# Side-chain edits in a minibinder against a molybdopterin binding domain protein

The target was the aldehyde oxidase/xanthine dehydrogenase second molybdopterin binding domain-containing protein from Thermoproteaceae.

Target sequence: MHGSSHGVKVLLPVGFDYVVNALRNYKHASNVYFTVLGTSPRVAVFIGGKFFVRTLGFITVVTVVIDNGSYTEVKIVTHTNEFAFRGGDFGASKSYAFGVLKAITKGLGVSPSNVLSIDYMDSSKSTLLG

Starting binder sequence: LEEEIVGLLDEADRLYDMVIDTDSPAEAIRLLDIIERLIDRLERAMKQYFHQRGNEEMYQTKKRLINVGRRTAAQMRAAQ

The two are predicted to dock like this:
Amino acid sequence: MHGSSHGVKVLLPVGFDYVVNALRNYKHASNVYFTVLGTSPRVAVFIGGKFFVRTLGFITVVTVVIDNGSYTEVKIVTHTNEFAFRGGDFGASKSYAFGVLKAITKGLGVSPSNVLSIDYMDSSKSTLLG
Amino acid sequence: LEEEIVGLLDEADRLYDMVIDTDSPAEAIRLLDIIERLIDRLERAMKQYFHQRGNEEMYQTKKRLINVGRRTAAQMRAAQ
Repeated sequence: MHGSSHGVKVLLPVGFDYVVNALRNYKHASNVYFTVLGTSPRVAVFIGGKFFVRTLGFITVVTVVIDNGSYTEVKIVTHTNEFAFRGGDFGASKSYAFGVLKAITKGLGVSPSNVLSIDYMDSSKSTLLG
Repeated sequence: LEEEIVGLLDEADRLYDMVIDTDSPAEAIRLLDIIERLIDRLERAMKQYFHQRGNEEMYQTKKRLINVGRRTAAQMRAAQ
């Protein structure tokens, strides 16, 4: 069974609570889990997913939001074990991860810069998001 | 046939996104009607593709996944 996964990391010049709210209202993820850890810094975790025909299955998305005060760190990881017709997910995992980022940035009126994007099928990159 | 299947997969994902994004129940229902016909075409094309290659087991696997898509569309319709 081959899987496809993608990771995105970004630092955003917006408040933590604004990012969390944007993610709670995101229509393209059925969030099955959401929590805010009372740590220092605060950390929010979202686990959800969406059905994709091109994989004939659900892609799982995990989003971690870290409150660094003057900026908010967002890590987005998508994963699927399903392939529709031919091998590969036709870029669905990467596209979904960037879709989550776009929902945050367009909803909050910020431009994402310094975006780190990782294909987790490359084991040499498996820890780069932190 | 292979090109047809790839095109149907792409078009179906596009239509599902439009259903999720629209605020109009009438538009959502119209799109879901199109999706249901497109899913039927997808299943027929996949059946032909795998049967021509003697792979009934793979067709049955994909059919079960196509039926997940049908249930997803039905849930969206019920929510309108």

All structures and binding effects here were predicted by a model, and experiments might show otherwise.

## The target's Phe85 loop and its surroundings

With Y49P/G69N, the predicted association seemed to deteriorate, and the starting design remained the incumbent. Binder Tyr49, in helix 2, had rested against target Phe85, while Gly69, in helix 3, grazed target Phe51. The candidate could not be placed reliably on the target. Proline may have disrupted helix 2, but the edits were not separated.

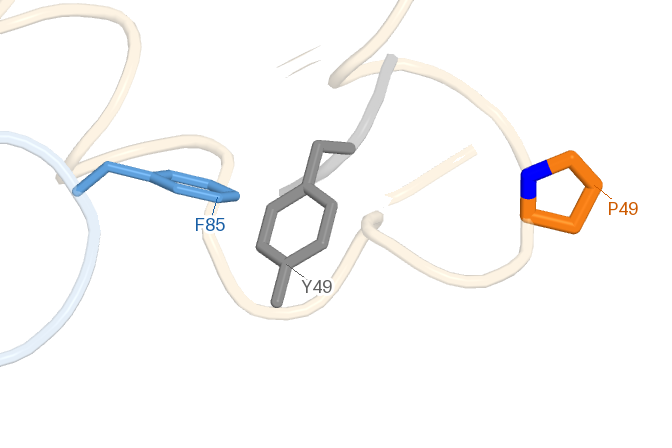
Y49P is laid onto the earlier design's pose beside target Phe85, with the old side chain gray, the new one orange and the target blue. These views use one predicted model apiece and draw its polar contacts as dashes; the description keeps to bonds found in a majority of the models.

Against the incumbent, V6A/N67D likely tied on modelled binding and was not kept. Shortening binder Val6, in helix 1, removed only a glancing contact with target Phe85 and Arg86. Binder position 67 had no persistent partner as either amide or acid.

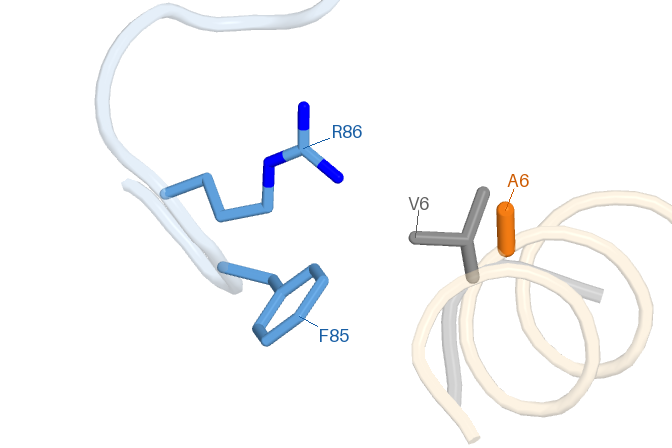
V6A is shown with target Phe85 and Arg86.

F50Y/L65K was predicted to be affinity-enhancing and became the incumbent. Binder Tyr50 lay against target Phe85, as the phenylalanine had. In helix 3, Lys65 preserved the leucine's contact with target Leu56 and added a salt bridge to target Glu82, although binder Lys62 lost a hydrogen bond to the backbone of target Ala84. Lysine's hydrocarbon stem and charged tip plausibly suited this mixed surface, but Tyr50 may also have contributed.

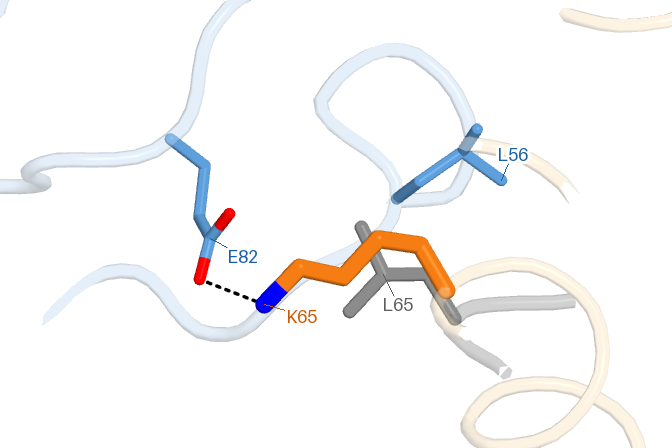
L65K is shown with target Leu56 and Glu82.

## The target's Lys50 to Leu56 segment and adjoining loops

D17L, when placed in the incumbent, shifted computed binding unfavorably. Binder Asp17, in helix 1, had touched target His28 and formed a salt bridge with target Lys50. Leucine only brushed both, which suggested that this site favored a charge partner over added hydrophobic surface.

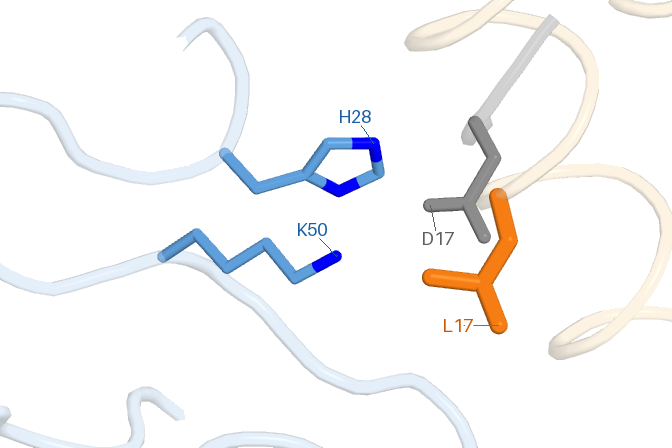
D17L is shown with target His28 and Lys50.

With L9F/K62L, the modelled association seemed to hold, and the incumbent stayed. In helix 1, binder Phe9 retained the contacts with target Val53 and Arg54 and also reached target Phe85 and Phe90. Binder Leu62 met target Leu56, as the lysine had. Either the extra aromatic contact was worth little or the two edits offset each other.

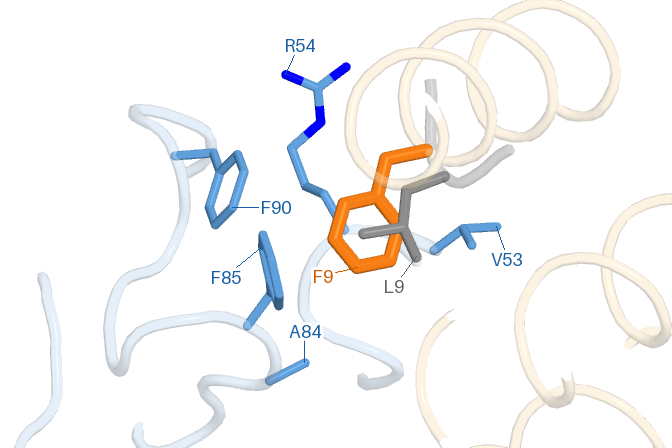
L9F is shown with target Val53, Arg54, Phe85 and Phe90.

T72V likely beat the incumbent on predicted binding and was carried forward. Binder position 72, in helix 3, sat against target Phe51 before and after. Valine has nearly the shape of threonine, with a methyl in place of the hydroxyl, so the gain probably came from offering the ring a fully nonpolar surface.

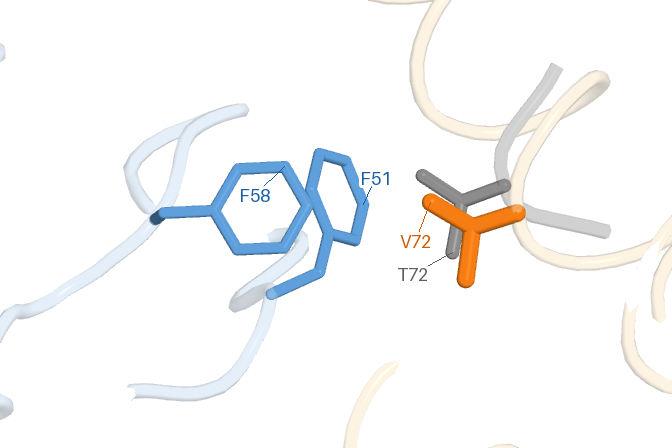
T72V is shown with target Phe51 and Phe58.

The prediction classed K65W as affinity-reducing. Binder Trp65 covered target Leu56 and Gly57 but gave up the salt bridge to target Glu82. Renewed contacts from binder Lys62 to target Leu56 and Ala84 did not compensate. This single edit supported the inference that the charge of Lys65 was more useful than bulk.

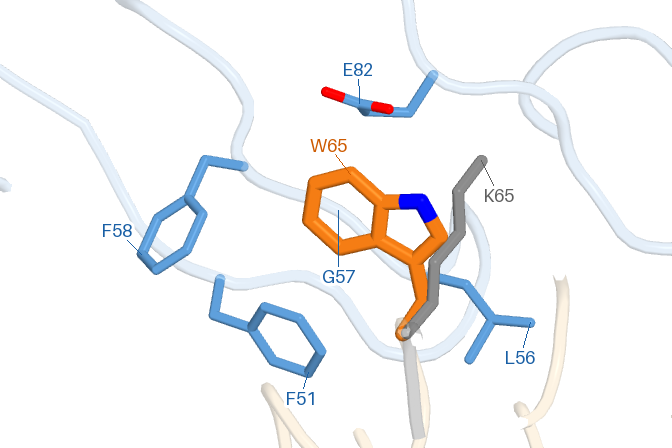
K65W is shown with target Leu56, Gly57 and Glu82.

Introducing E2F/L42Q moved expected binding in an unfavorable direction. Near the start of helix 1, binder Phe2 lay against target Phe85 and Arg86, whereas the incumbent's glutamate had touched only the former. In helix 2, Gln42 pressed against target Leu56, where leucine had skimmed target Val53 and Leu56. Among other rearrangements, binder Asp23 lost its salt bridge to target Lys27. Removing an acid near target Arg86 or putting an amide in nonpolar surroundings could each have been responsible.

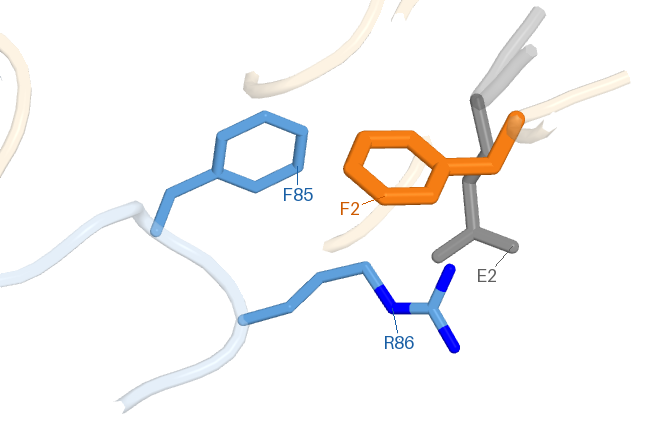
E2F is shown with target Phe85 and Arg86.

## The binding faces of helices 1 and 2

With L9G, the computed association appeared unchanged, and the edit was not adopted. Binder Gly9 kept only faint contact with target Val53 and Arg54, while binder Asp10 gained a salt bridge to that arginine and binder Lys62 met target Leu56. These gains may have compensated for the missing leucine, which was dispensable here despite its place in the interface.

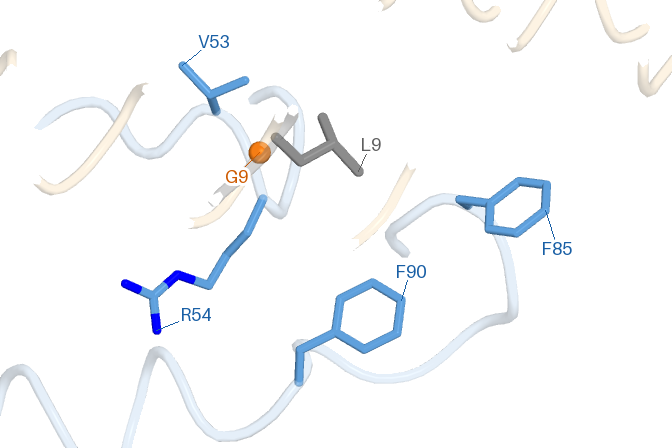
L9G is shown with target Val53, Arg54, Phe85 and Phe90.

Against the incumbent, D17N/Y49R likely lost on predicted binding. Binder Asn17 stayed against target His28, but a neutral hydrogen bond replaced the salt bridge to target Lys50. Binder Arg49 largely gave up the tyrosine's contact with target Phe85. The result agreed with a preference for an acid at position 17, although loss of the aromatic ring could also have explained it.

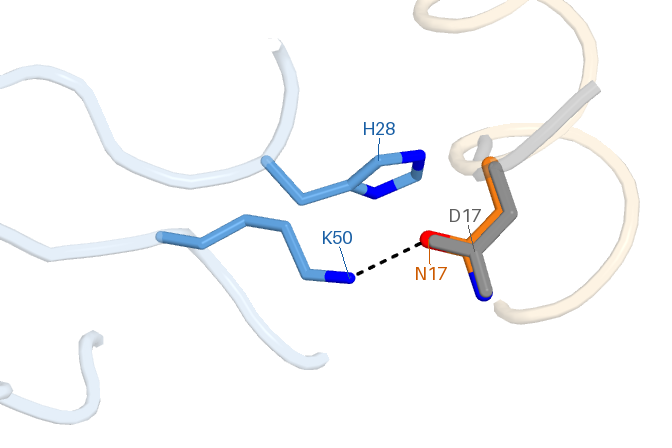
D17N is shown with target His28 and Lys50.

M46Y was computed to be affinity-neutral, and methionine was retained. Either side chain at this helix 2 position spanned target Leu56 and Phe85. Binder Tyr50 lost contact with target Phe85 in the candidate, so the larger residue seemed to be accommodated without net benefit.

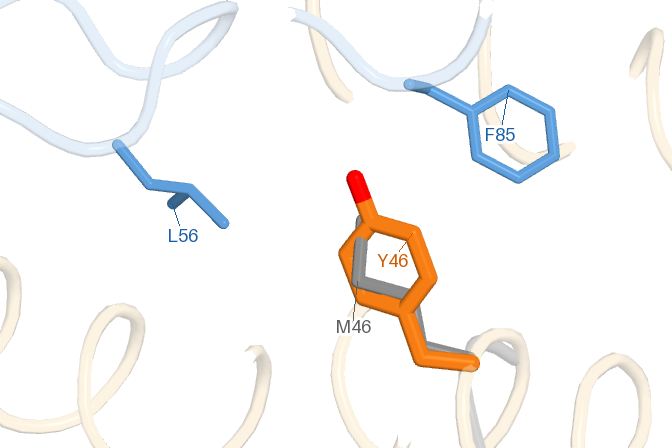
M46Y is shown with target Leu56 and Phe85.

D13P, when placed in the incumbent, shifted predicted binding sharply for the worse. Binder Asp13, in helix 1, had hydrogen-bonded to the backbone of target Val53 and Arg54, paired with that arginine's charge and touched target Phe52. Proline kept only a nonpolar contact with target Val53. The loss of this polar network probably accounted for much of the effect, perhaps compounded by distortion of the helix.

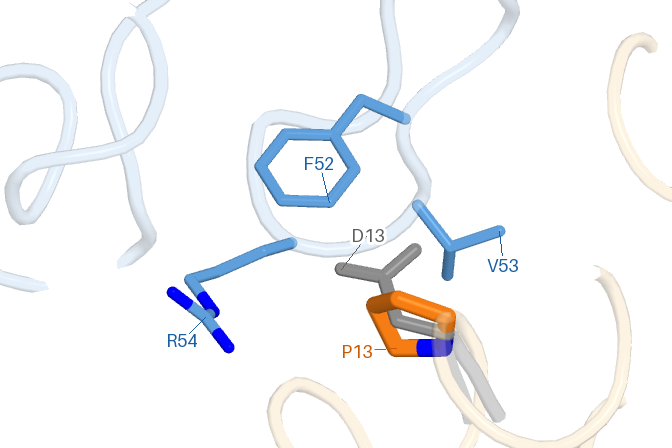
D13P is shown with target Phe52, Val53 and Arg54.

## The target's His28 loop and its approach along helix 1

With V6Q/D21H, the modelled association seemed to deteriorate severely. In the incumbent, binder Val6 had rested on target Phe90, and Asp21, at the far end of helix 1, had hydrogen-bonded to target His28. No dependable arrangement emerged for the candidate, so its contacts could not show which edit was at fault.

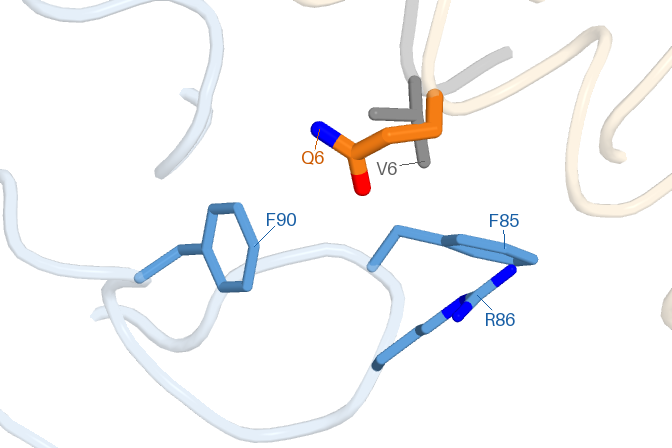
V6Q is shown with target Phe85, Arg86 and Phe90.

I20L/I39L likely won on computed binding and became the incumbent. Binder Leu20 kept the isoleucine's contacts with target His28 and Lys50 but released target Lys27. Position 39, in helix 2, had no lasting target contact in either form. Elsewhere, binder Val6 gained target Phe85 and binder Leu9 gained target Ala84 and Phe90, while binder Tyr50 left target Phe85. The altered branching may have reseated helix 1, but neither edit could be credited alone.

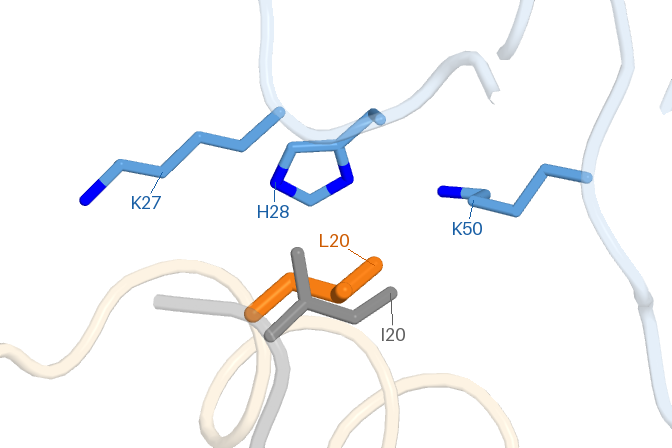
I20L is shown with target Lys27, His28 and Lys50.

D13E/L20F was predicted to be strongly affinity-reducing. Binder Glu13 preserved the aspartate's backbone hydrogen bonds and its salt bridge to target Arg54. Binder Phe20 touched target His28 but no longer target Lys50, and binder Asp17 lost its contact with the histidine. These modest changes did not explain so large a drop, though either larger side chain might have strained the fit.

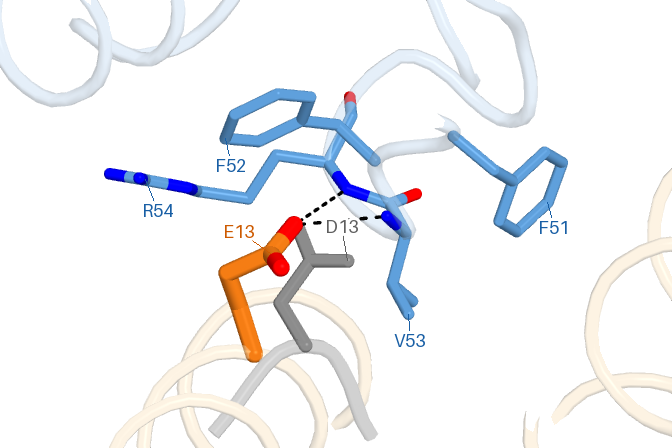
D13E is shown with target Phe51, Phe52, Val53 and Arg54.

Placed alone in the incumbent, D21H produced a large unfavorable shift in modelled binding. Binder His21 lay against target His28 without the aspartate's hydrogen bond, and binder Leu9 and Asp17 also lost contacts. A small acidic acceptor therefore appeared important here, and this edit may have sufficed to cause the earlier decline with V6Q/D21H.

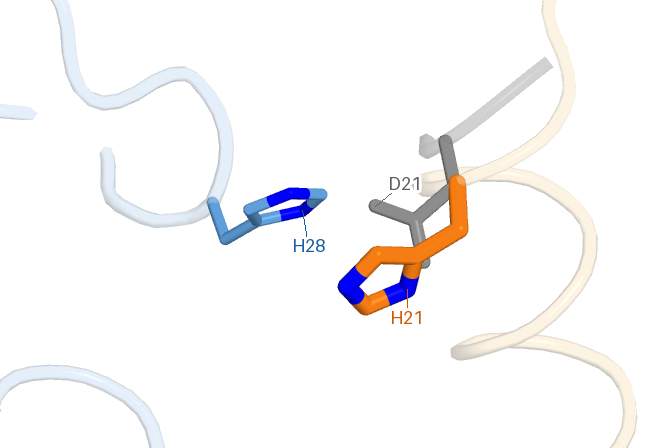
D21H is shown with target His28.

## The surface around target Phe51 and Val53

With G69Y/V72F, the predicted association seemed to deteriorate greatly. Binder Tyr69 reached target Phe51 and Val53, where glycine had made scant contact, and binder Phe72 remained against target Phe51. Meanwhile, binder Val6 and Leu9 withdrew from target Phe90. Two large rings on neighboring turns of helix 3 may have crowded the site and displaced helix 1.

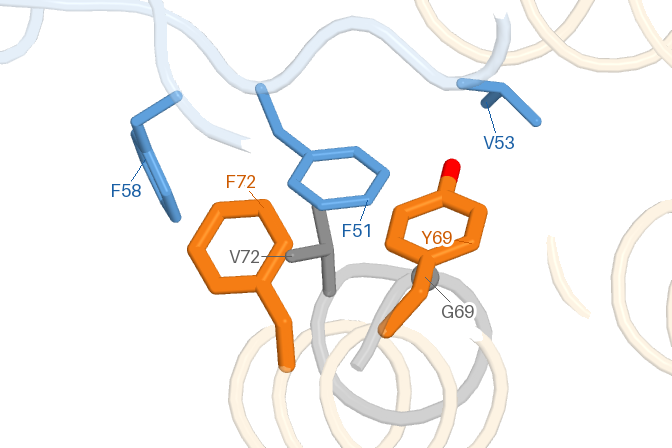
G69Y/V72F is shown with target Phe51, Val53 and Phe58.

Against the incumbent, L9Q/L20I likely tied on expected binding and was set aside. Binder Gln9 added hydrogen bonds to the backbone of target Val53 and Arg54 but gave up target Ala84 and Phe90. Binder Ile20 regained target Lys27 and lost target Lys50, while the salt bridge to target Arg54 passed from binder Asp13 to Asp10. The tie again suggested tolerance at position 9 and cautioned against assigning the earlier gain to Leu20 alone.

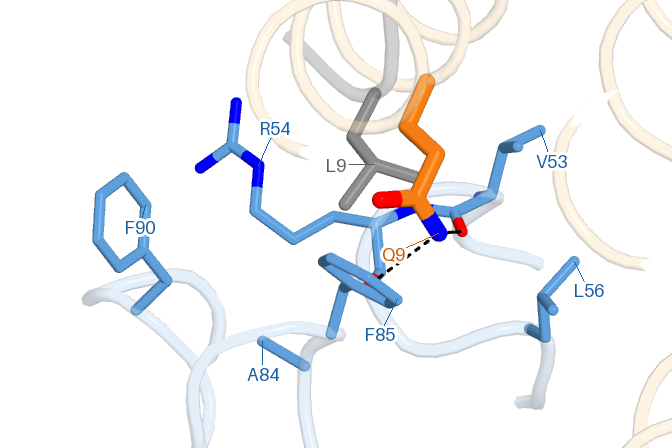
L9Q is shown with target Val53, Arg54, Ala84 and Phe90.

## The whole interface

The best design carried I20L/I39L/F50Y/L65K/T72V. It was predicted to bind far better than the starting design, and its interface was modelled with confidence.

Final binder sequence: LEEEIVGLLDEADRLYDMVLDTDSPAEAIRLLDIIERLLDRLERAMKQYYHQRGNEEMYQTKKRKINVGRRVAAQMRAAQ

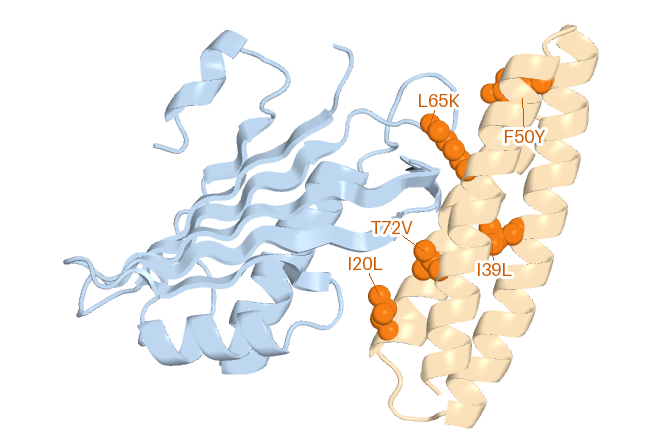
The final complex is shown with the target pale blue, the binder pale orange and the side chains that differ from the start as orange spheres.

The predictions favored a row of short acidic side chains along binder helix 1: Asp13 against the backbone of target Val53 and Arg54, Asp17 against target Lys50, and Asp21 against target His28. Every candidate that replaced one of them fared worse. On helix 3, they favored a lysine at position 65 spanning target Leu56 and Glu82, and a compact nonpolar residue at position 72 against target Phe51. The best design also kept an aliphatic residue at position 20, with binder Ile5, Val6, Met46 and Tyr49 around target Phe85.

Binder positions 9 and 46 tolerated the replacements tried, and extra contacts alone did not ensure better predicted binding. The predictions argued against removing the acids or trading Lys65 for bulk. Less certainly, because other changes accompanied them, they also disfavored proline within the helices and large rings at binder positions 20, 69 and 72.